Client: The target is a DUF4404 family protein from Paracoccaceae, with this sequence: MPTQQLTSRMEHIRTRLAGPHNDIEGLHDAVQILIEDLKRHHDAVPTDLRMAVDELEAEILEAFHDNLPV

The starting minibinder is: SESPEAVAARRAKRRRMRERNKRLAKQFAEKKKRKYPGRAALIAEEVLAEEMEEEEEEDEDATDSEINAALQRMLNNINLNVMSYLARQ

Predicted starting complex, target first:
């Protein structure tokens, strides 16, 4: 069971994920830090946070792909 | 002066960025392999492996921008080698 502090941080991150992604890389790093903290406390990583990492990574890759002469 | 915690946080962020680069390069190579099987897929894997070895080199002075540039080079190298092979067929 996550602590109240970790639960509050998860809700804050979920609010950021639901809003505009003005700093995709910064948001991705913040989610990763939260996931590391959940694992350190032996808490389960919620599926929506894992999916958010995948989605943010896809956004990051698309930005780099736009700079490729494909 | 910068605290030990700030130094550790900065180093941890750079480590996360390098691990991210490895995941993204693997995803990109997998997309190429699914689209272009056979010899082209082997080329994608070979180039990915070479890029992964270069990512293991330490650069304590690398900036966030330089780490992002390294990802761009990894993707360019995979793409260029696969597309060049296909153009010769």

Consultant: The structures and binding effects here are all computed predictions, not measurements.

Client: True or false: with R39->E, the binder no longer binds the target as well as the starting design.

Consultant: False; it is predicted to bind about as well. Position 39, on binder helix 2, makes no lasting target contact with either side chain, which probably explains why reversing its charge matters so little. The starting design remains the parent, the design each mutation is made on.

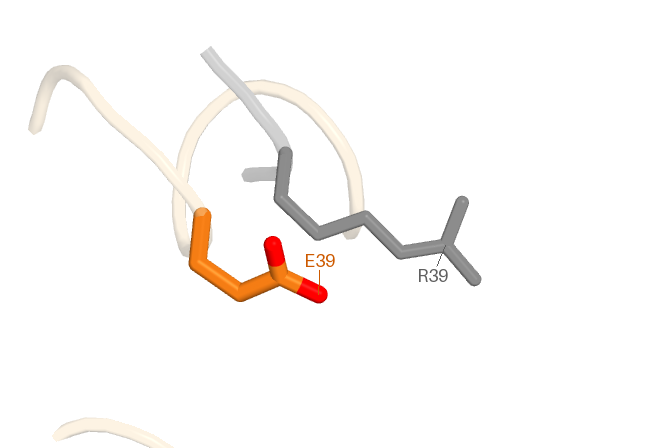
R39->E, with the old side chain gray and the new one orange; target residues, otherwise blue, are too distant to appear. Throughout, dashed lines are the polar contacts of just the one model drawn; the discussion ignores those that don't recur across predictions.

Client: Sort L24->K into one of three bins: stronger binder, weaker binder, or no change.

Consultant: A much weaker binder, by prediction. L24, on binder helix 1, rests against target E57, I60 and L61, while the lysine variant has no reliable bound arrangement. Burying a charge beside two hydrophobic side chains likely costs more than the nearby glutamate can repay.

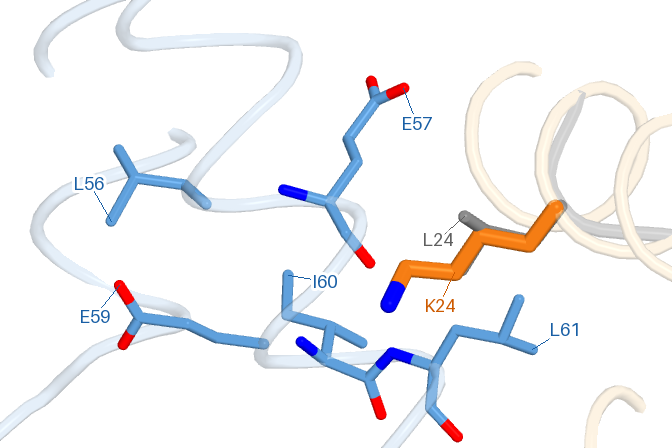
L24->K overlaid on the parent's pose, near target E57, I60 and L61.

Client: True or false: R20->H would cost the binder some of its binding.

Consultant: True, much of the predicted binding is lost. R20, on helix 1, forms a salt bridge with target E25 and lies against target H28. With histidine, the binder's placement becomes uncertain. Being shorter and mostly neutral, it probably cannot replace that bridge.

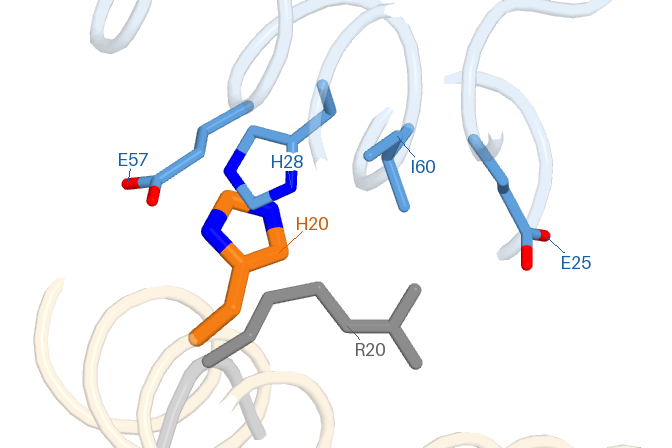
R20->H overlaid on the parent's pose, with target E25, H28, E57 and I60.

Client: Would R16->Y disrupt binding to the target?

Consultant: Yes, modeled binding is badly disrupted. R16, also on helix 1, pairs with two target acids, D29 and E36, and touches target I33. The variant finds no convincing fit, plausibly because a neutral ring cannot balance those charges.

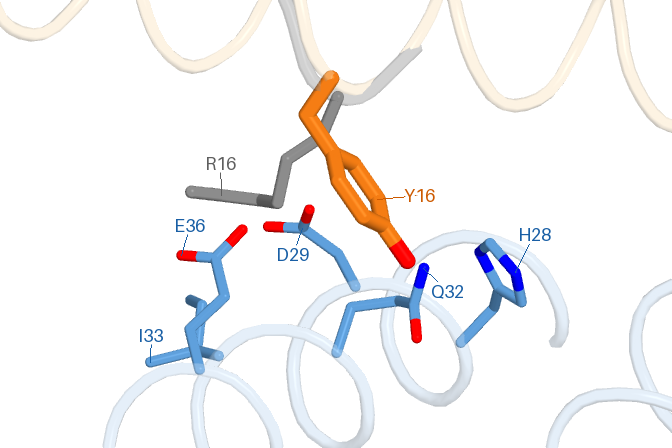
R16->Y overlaid on the parent's pose, near target D29, I33 and E36.

Client: How does L71->Y look for binding?

Consultant: Poor; predicted binding deteriorates sharply. L71, on binder helix 3, sits against target F64, and tyrosine leaves the complex ill defined. Its larger, hydroxyl-tipped ring may not fit where leucine does.

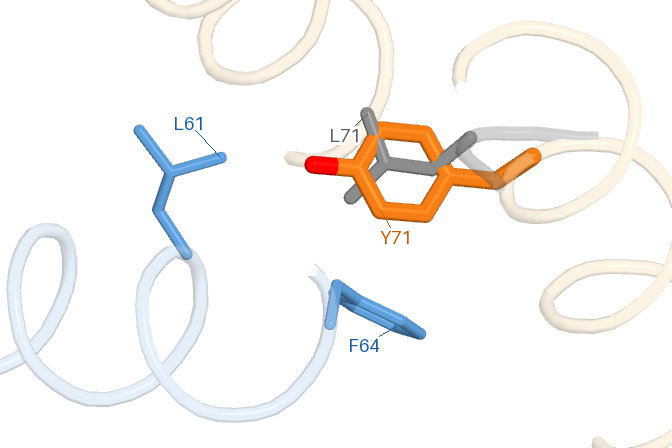
L71->Y beside target L61 and F64.

Client: True or false: K32->Q makes this a weaker binder.

Consultant: False, it is predicted to become stronger. Neither residue at this helix 1 position holds a target contact, and binder L75 loses its packing against target L61, so the contacts don't explain the gain. This variant becomes the parent.

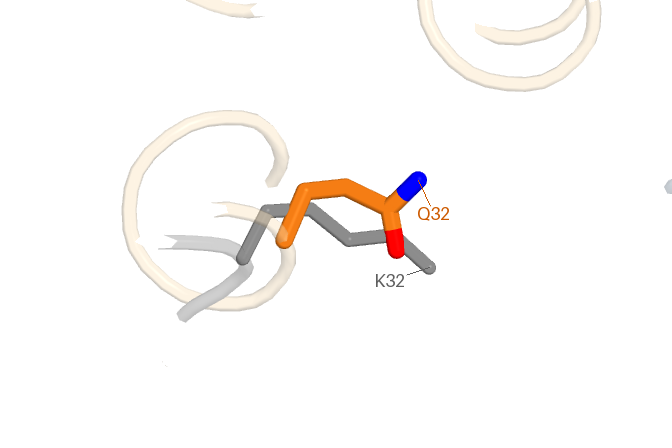
K32->Q, with no target residue near enough to show.

Client: True or false: with R23->A + L24->Q + L71->I, the binder no longer binds as well as the parent.

Consultant: True, it is expected to bind far less well, and no dependable complex emerges. The step removes R23's salt bridge to target E57, puts a polar group by target I60 and L61, and reshapes the side chain facing target F64. Any of these could contribute.

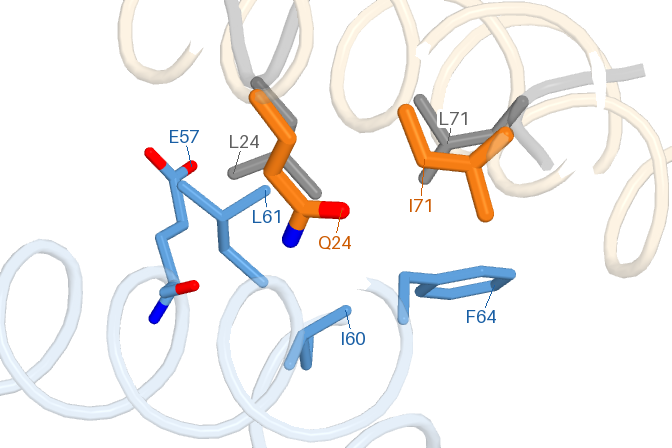
L24->Q + L71->I overlaid on the parent's pose, with target E57, I60, L61 and F64.

Client: Which bin for Q72->N: stronger, weaker, or no change?

Consultant: Far weaker, as modeled. Q72, on helix 3, both packs against target F64 and hydrogen-bonds to its backbone. Asparagine only grazes that residue. It carries the same amide one carbon closer in, which suggests that reach matters.

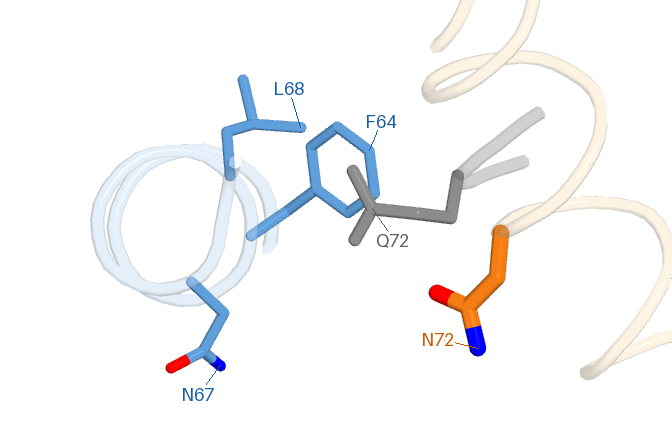
Q72->N near target F64, N67 and L68.

Client: True or false: L71->K would cost some binding.

Consultant: True, predicted binding drops. Lysine trades packing on target F64 for a salt bridge with target E25. Binder R20 gains contacts, but binder N68 lets go of target E25 and F64, and binder Q72 loses its backbone hydrogen bond. The new bridge apparently cannot cover those losses.

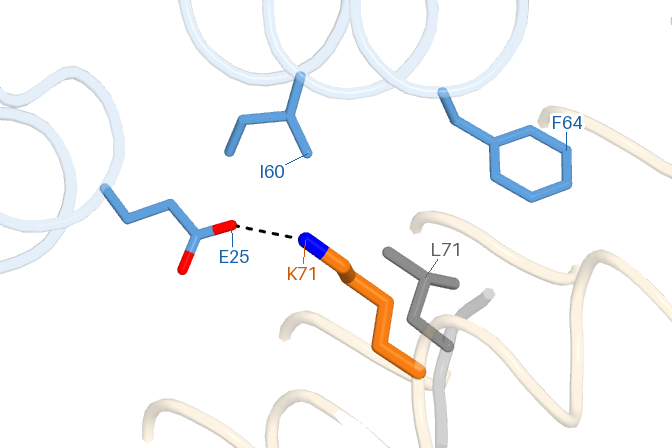
L71->K with target E25, I60 and F64.

Client: Would V47->I + N76->R + N79->Y disrupt binding?

Consultant: Yes, severely, in the prediction. Position 47, on helix 2, stays out of the interface. On helix 3, position 76 shifts from target L68 to F64, and position 79 swaps a hydrogen bond to target P69's backbone for packing on target L68. Binder N68 and L71 both lose target F64. No single mutation can be blamed.

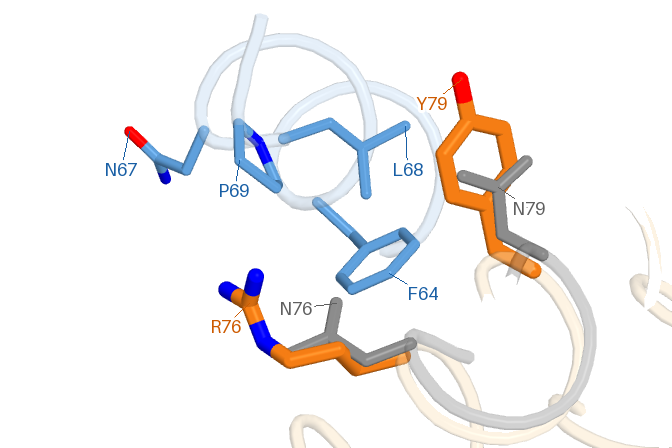
N76->R + N79->Y with target F64, N67, L68 and P69.

Client: How does Q72->R look for binding?

Consultant: Poor; computed binding falls steeply. Arginine still lies against target F64, but the hydrogen bond to its backbone is gone. Ample length seems insufficient without a well-placed polar group.

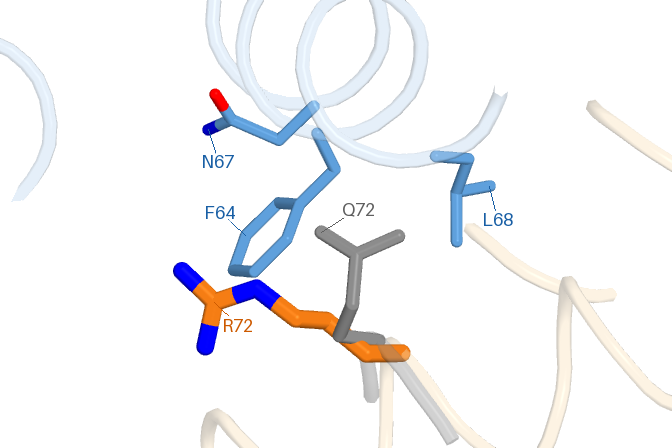
Q72->R beside target F64, N67 and L68.

Client: True or false: R20->F makes the binder weaker.

Consultant: True, much weaker by prediction, with no trustworthy docking. Phenylalanine could in principle stack on target H28, but it cannot pair with target E25. As with histidine, the likely problem is losing arginine's charge and reach.

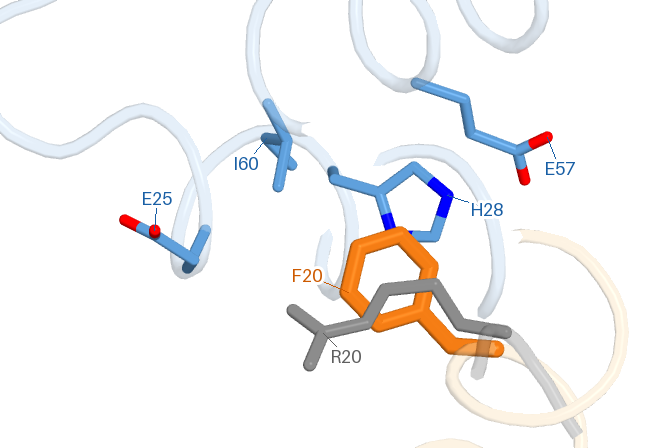
R20->F among target E25, H28, E57 and I60.

Client: True or false: with R23->Y, the binder no longer matches the parent's binding.

Consultant: True, it is expected to bind far less well. R23 links helix 1 to target E57 through a salt bridge, and the tyrosine variant has no clear bound position. This acidic site, too, seems to want a positive partner.

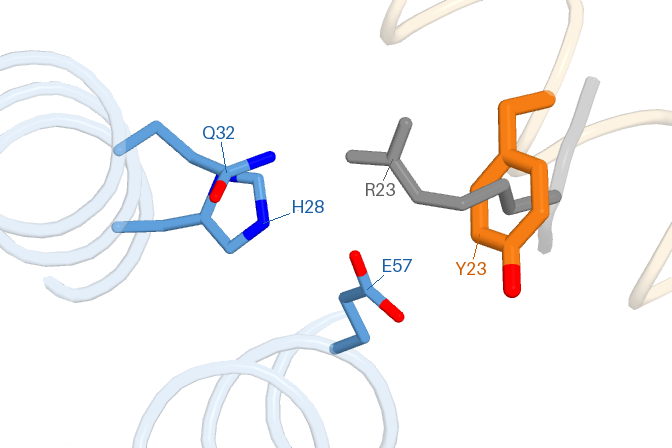
R23->Y with target H28, Q32 and E57.

Client: Sort K13->Y: stronger binder, weaker binder, or no change.

Consultant: A much weaker binder, as computed. On helix 1, K13 only brushes target D29, whereas tyrosine packs against it. However, binder N68 loses target E25 and F64, and binder Q72 loses its backbone hydrogen bond. The ring may shift the binder at helix 3's expense.

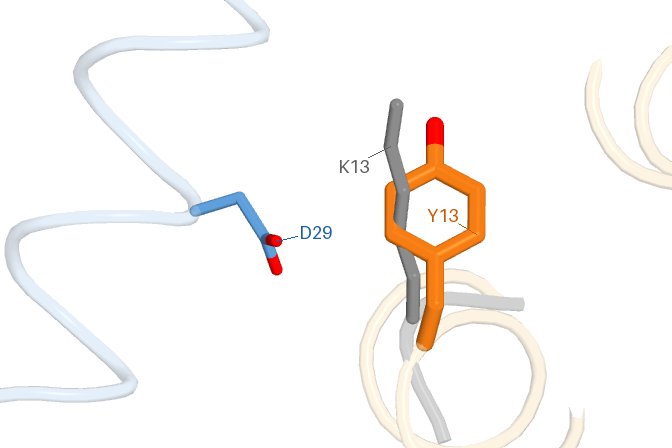
K13->Y next to target D29.

Client: True or false: Q72->E would cost the binder some binding.

Consultant: True, modeled binding is reduced. Glutamate keeps the packing on target F64 but not the backbone hydrogen bond, probably because it lacks glutamine's donor group. Asparagine and arginine forfeit the same bond, at a greater predicted cost.

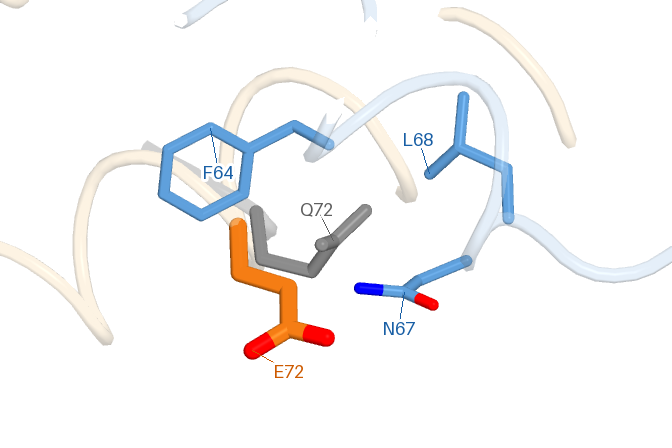
Q72->E near target F64, N67 and L68.

Client: Would N79->H disrupt binding to the target?

Consultant: No, it enhances predicted binding. Histidine keeps asparagine's hydrogen bond to the backbone of target P69 and adds packing against target L68 and P69. Binder L80 now reaches that proline too. A compact polar ring seems to suit this loop by doing both jobs. The parent now carries K32->Q + N79->H.

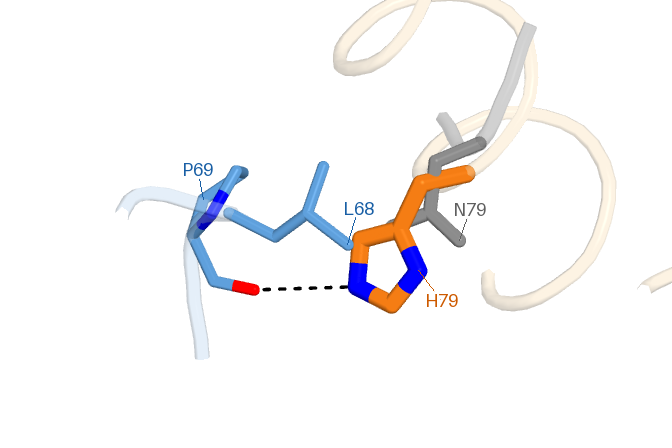
N79->H with target L68 and P69.

Client: How does T63->D + Q72->E + L75->K look for binding?

Consultant: Poor; predicted binding deteriorates greatly, and the binder cannot be placed with confidence. In the parent, T63 lies in a loop without stable target contact, and L75 skims target L61, F64 and L68. Q72->E is already unfavorable alone, and a lysine by that hydrophobic patch may compound it, though this step cannot separate the effects.

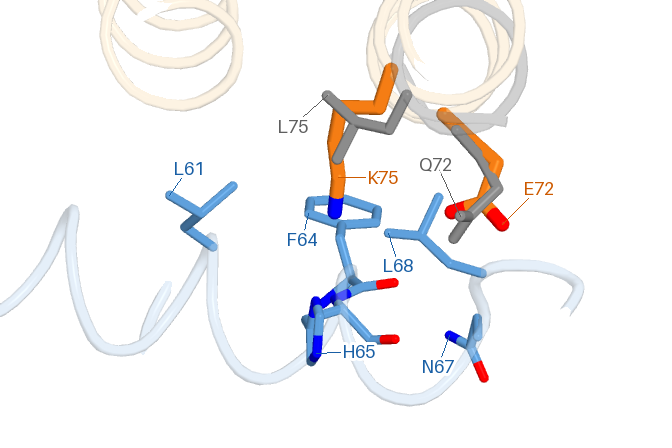
Q72->E + L75->K near target L61, F64 and L68.

Client: True or false: N68->Y makes the binder weaker.

Consultant: True, it is predicted to become far weaker. N68, on helix 3, hydrogen-bonds to target E25 and touches target F64. Tyrosine contacts both but loses the hydrogen bond, so bulk appears a poor substitute for that small polar link.

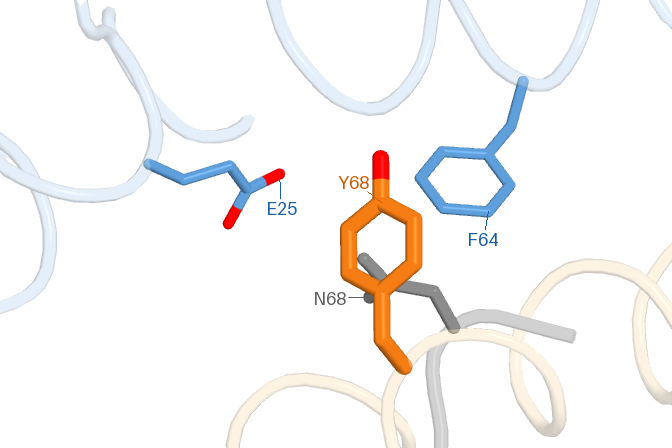
N68->Y with target E25 and F64.

Client: True or false: with K13->R + Q27->R + A29->V, the binder no longer binds as well as the parent.

Consultant: False; it is predicted to bind better. All three sit on helix 1. R13 rests against target D29, which lysine only brushes. Q27 hardly reaches target E57 and L61, whereas R27 packs on that leucine and grips target D54 through a salt bridge and a backbone hydrogen bond. Position 29 stays off the interface. Binder R20 gains target E57, and binder F28 exchanges target H65 for L61. The arginines plausibly suit this acidic surface, but no mutation is isolated, and all three are kept.

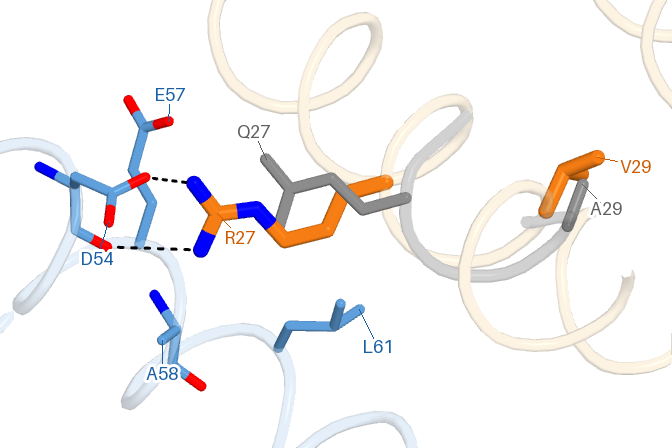
Q27->R + A29->V with target D54, E57, A58 and L61.

Client: Which design is best overall?

Consultant: The one carrying K13->R + Q27->R + A29->V + K32->Q + N79->H, predicted to bind far better than the start: SESPEAVAARRARRRRMRERNKRLAKRFVEKQKRKYPGRAALIAEEVLAEEMEEEEEEDEDATDSEINAALQRMLNNIHLNVMSYLARQ

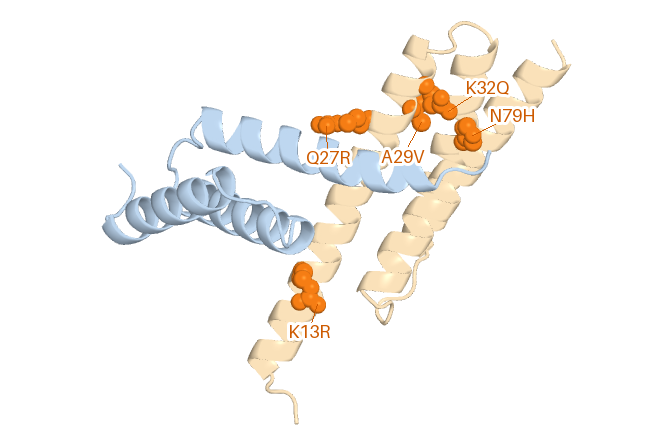
The whole final complex, with the target pale blue, the binder pale orange, and side chains that differ from the start as orange spheres.

Client: So what does this target want from a binder?

Consultant: The predictions favor long, positive side chains along binder helix 1, facing the target's acids: R16 for target D29 and E36, R20 for target E25, and R23 for target E57. Binder R27 and K31 extend that row to target D54 and E62, though their separate contributions are untested.

They also favor leucine at binder positions 24 and 71, against the target's hydrophobic I60, L61 and F64. Along helix 3, they prefer side chains that pack and hydrogen-bond at once: N68 bonding to target E25, Q72 to the backbone of target F64, and H79 to the backbone of target P69.

They disfavor replacing the central arginines with rings, putting lysine in place of either leucine, placing tyrosine at binder position 13, 68 or 71, and changing Q72's length or charge. A new contact tends to be a poor bargain when it displaces those hydrogen bonds.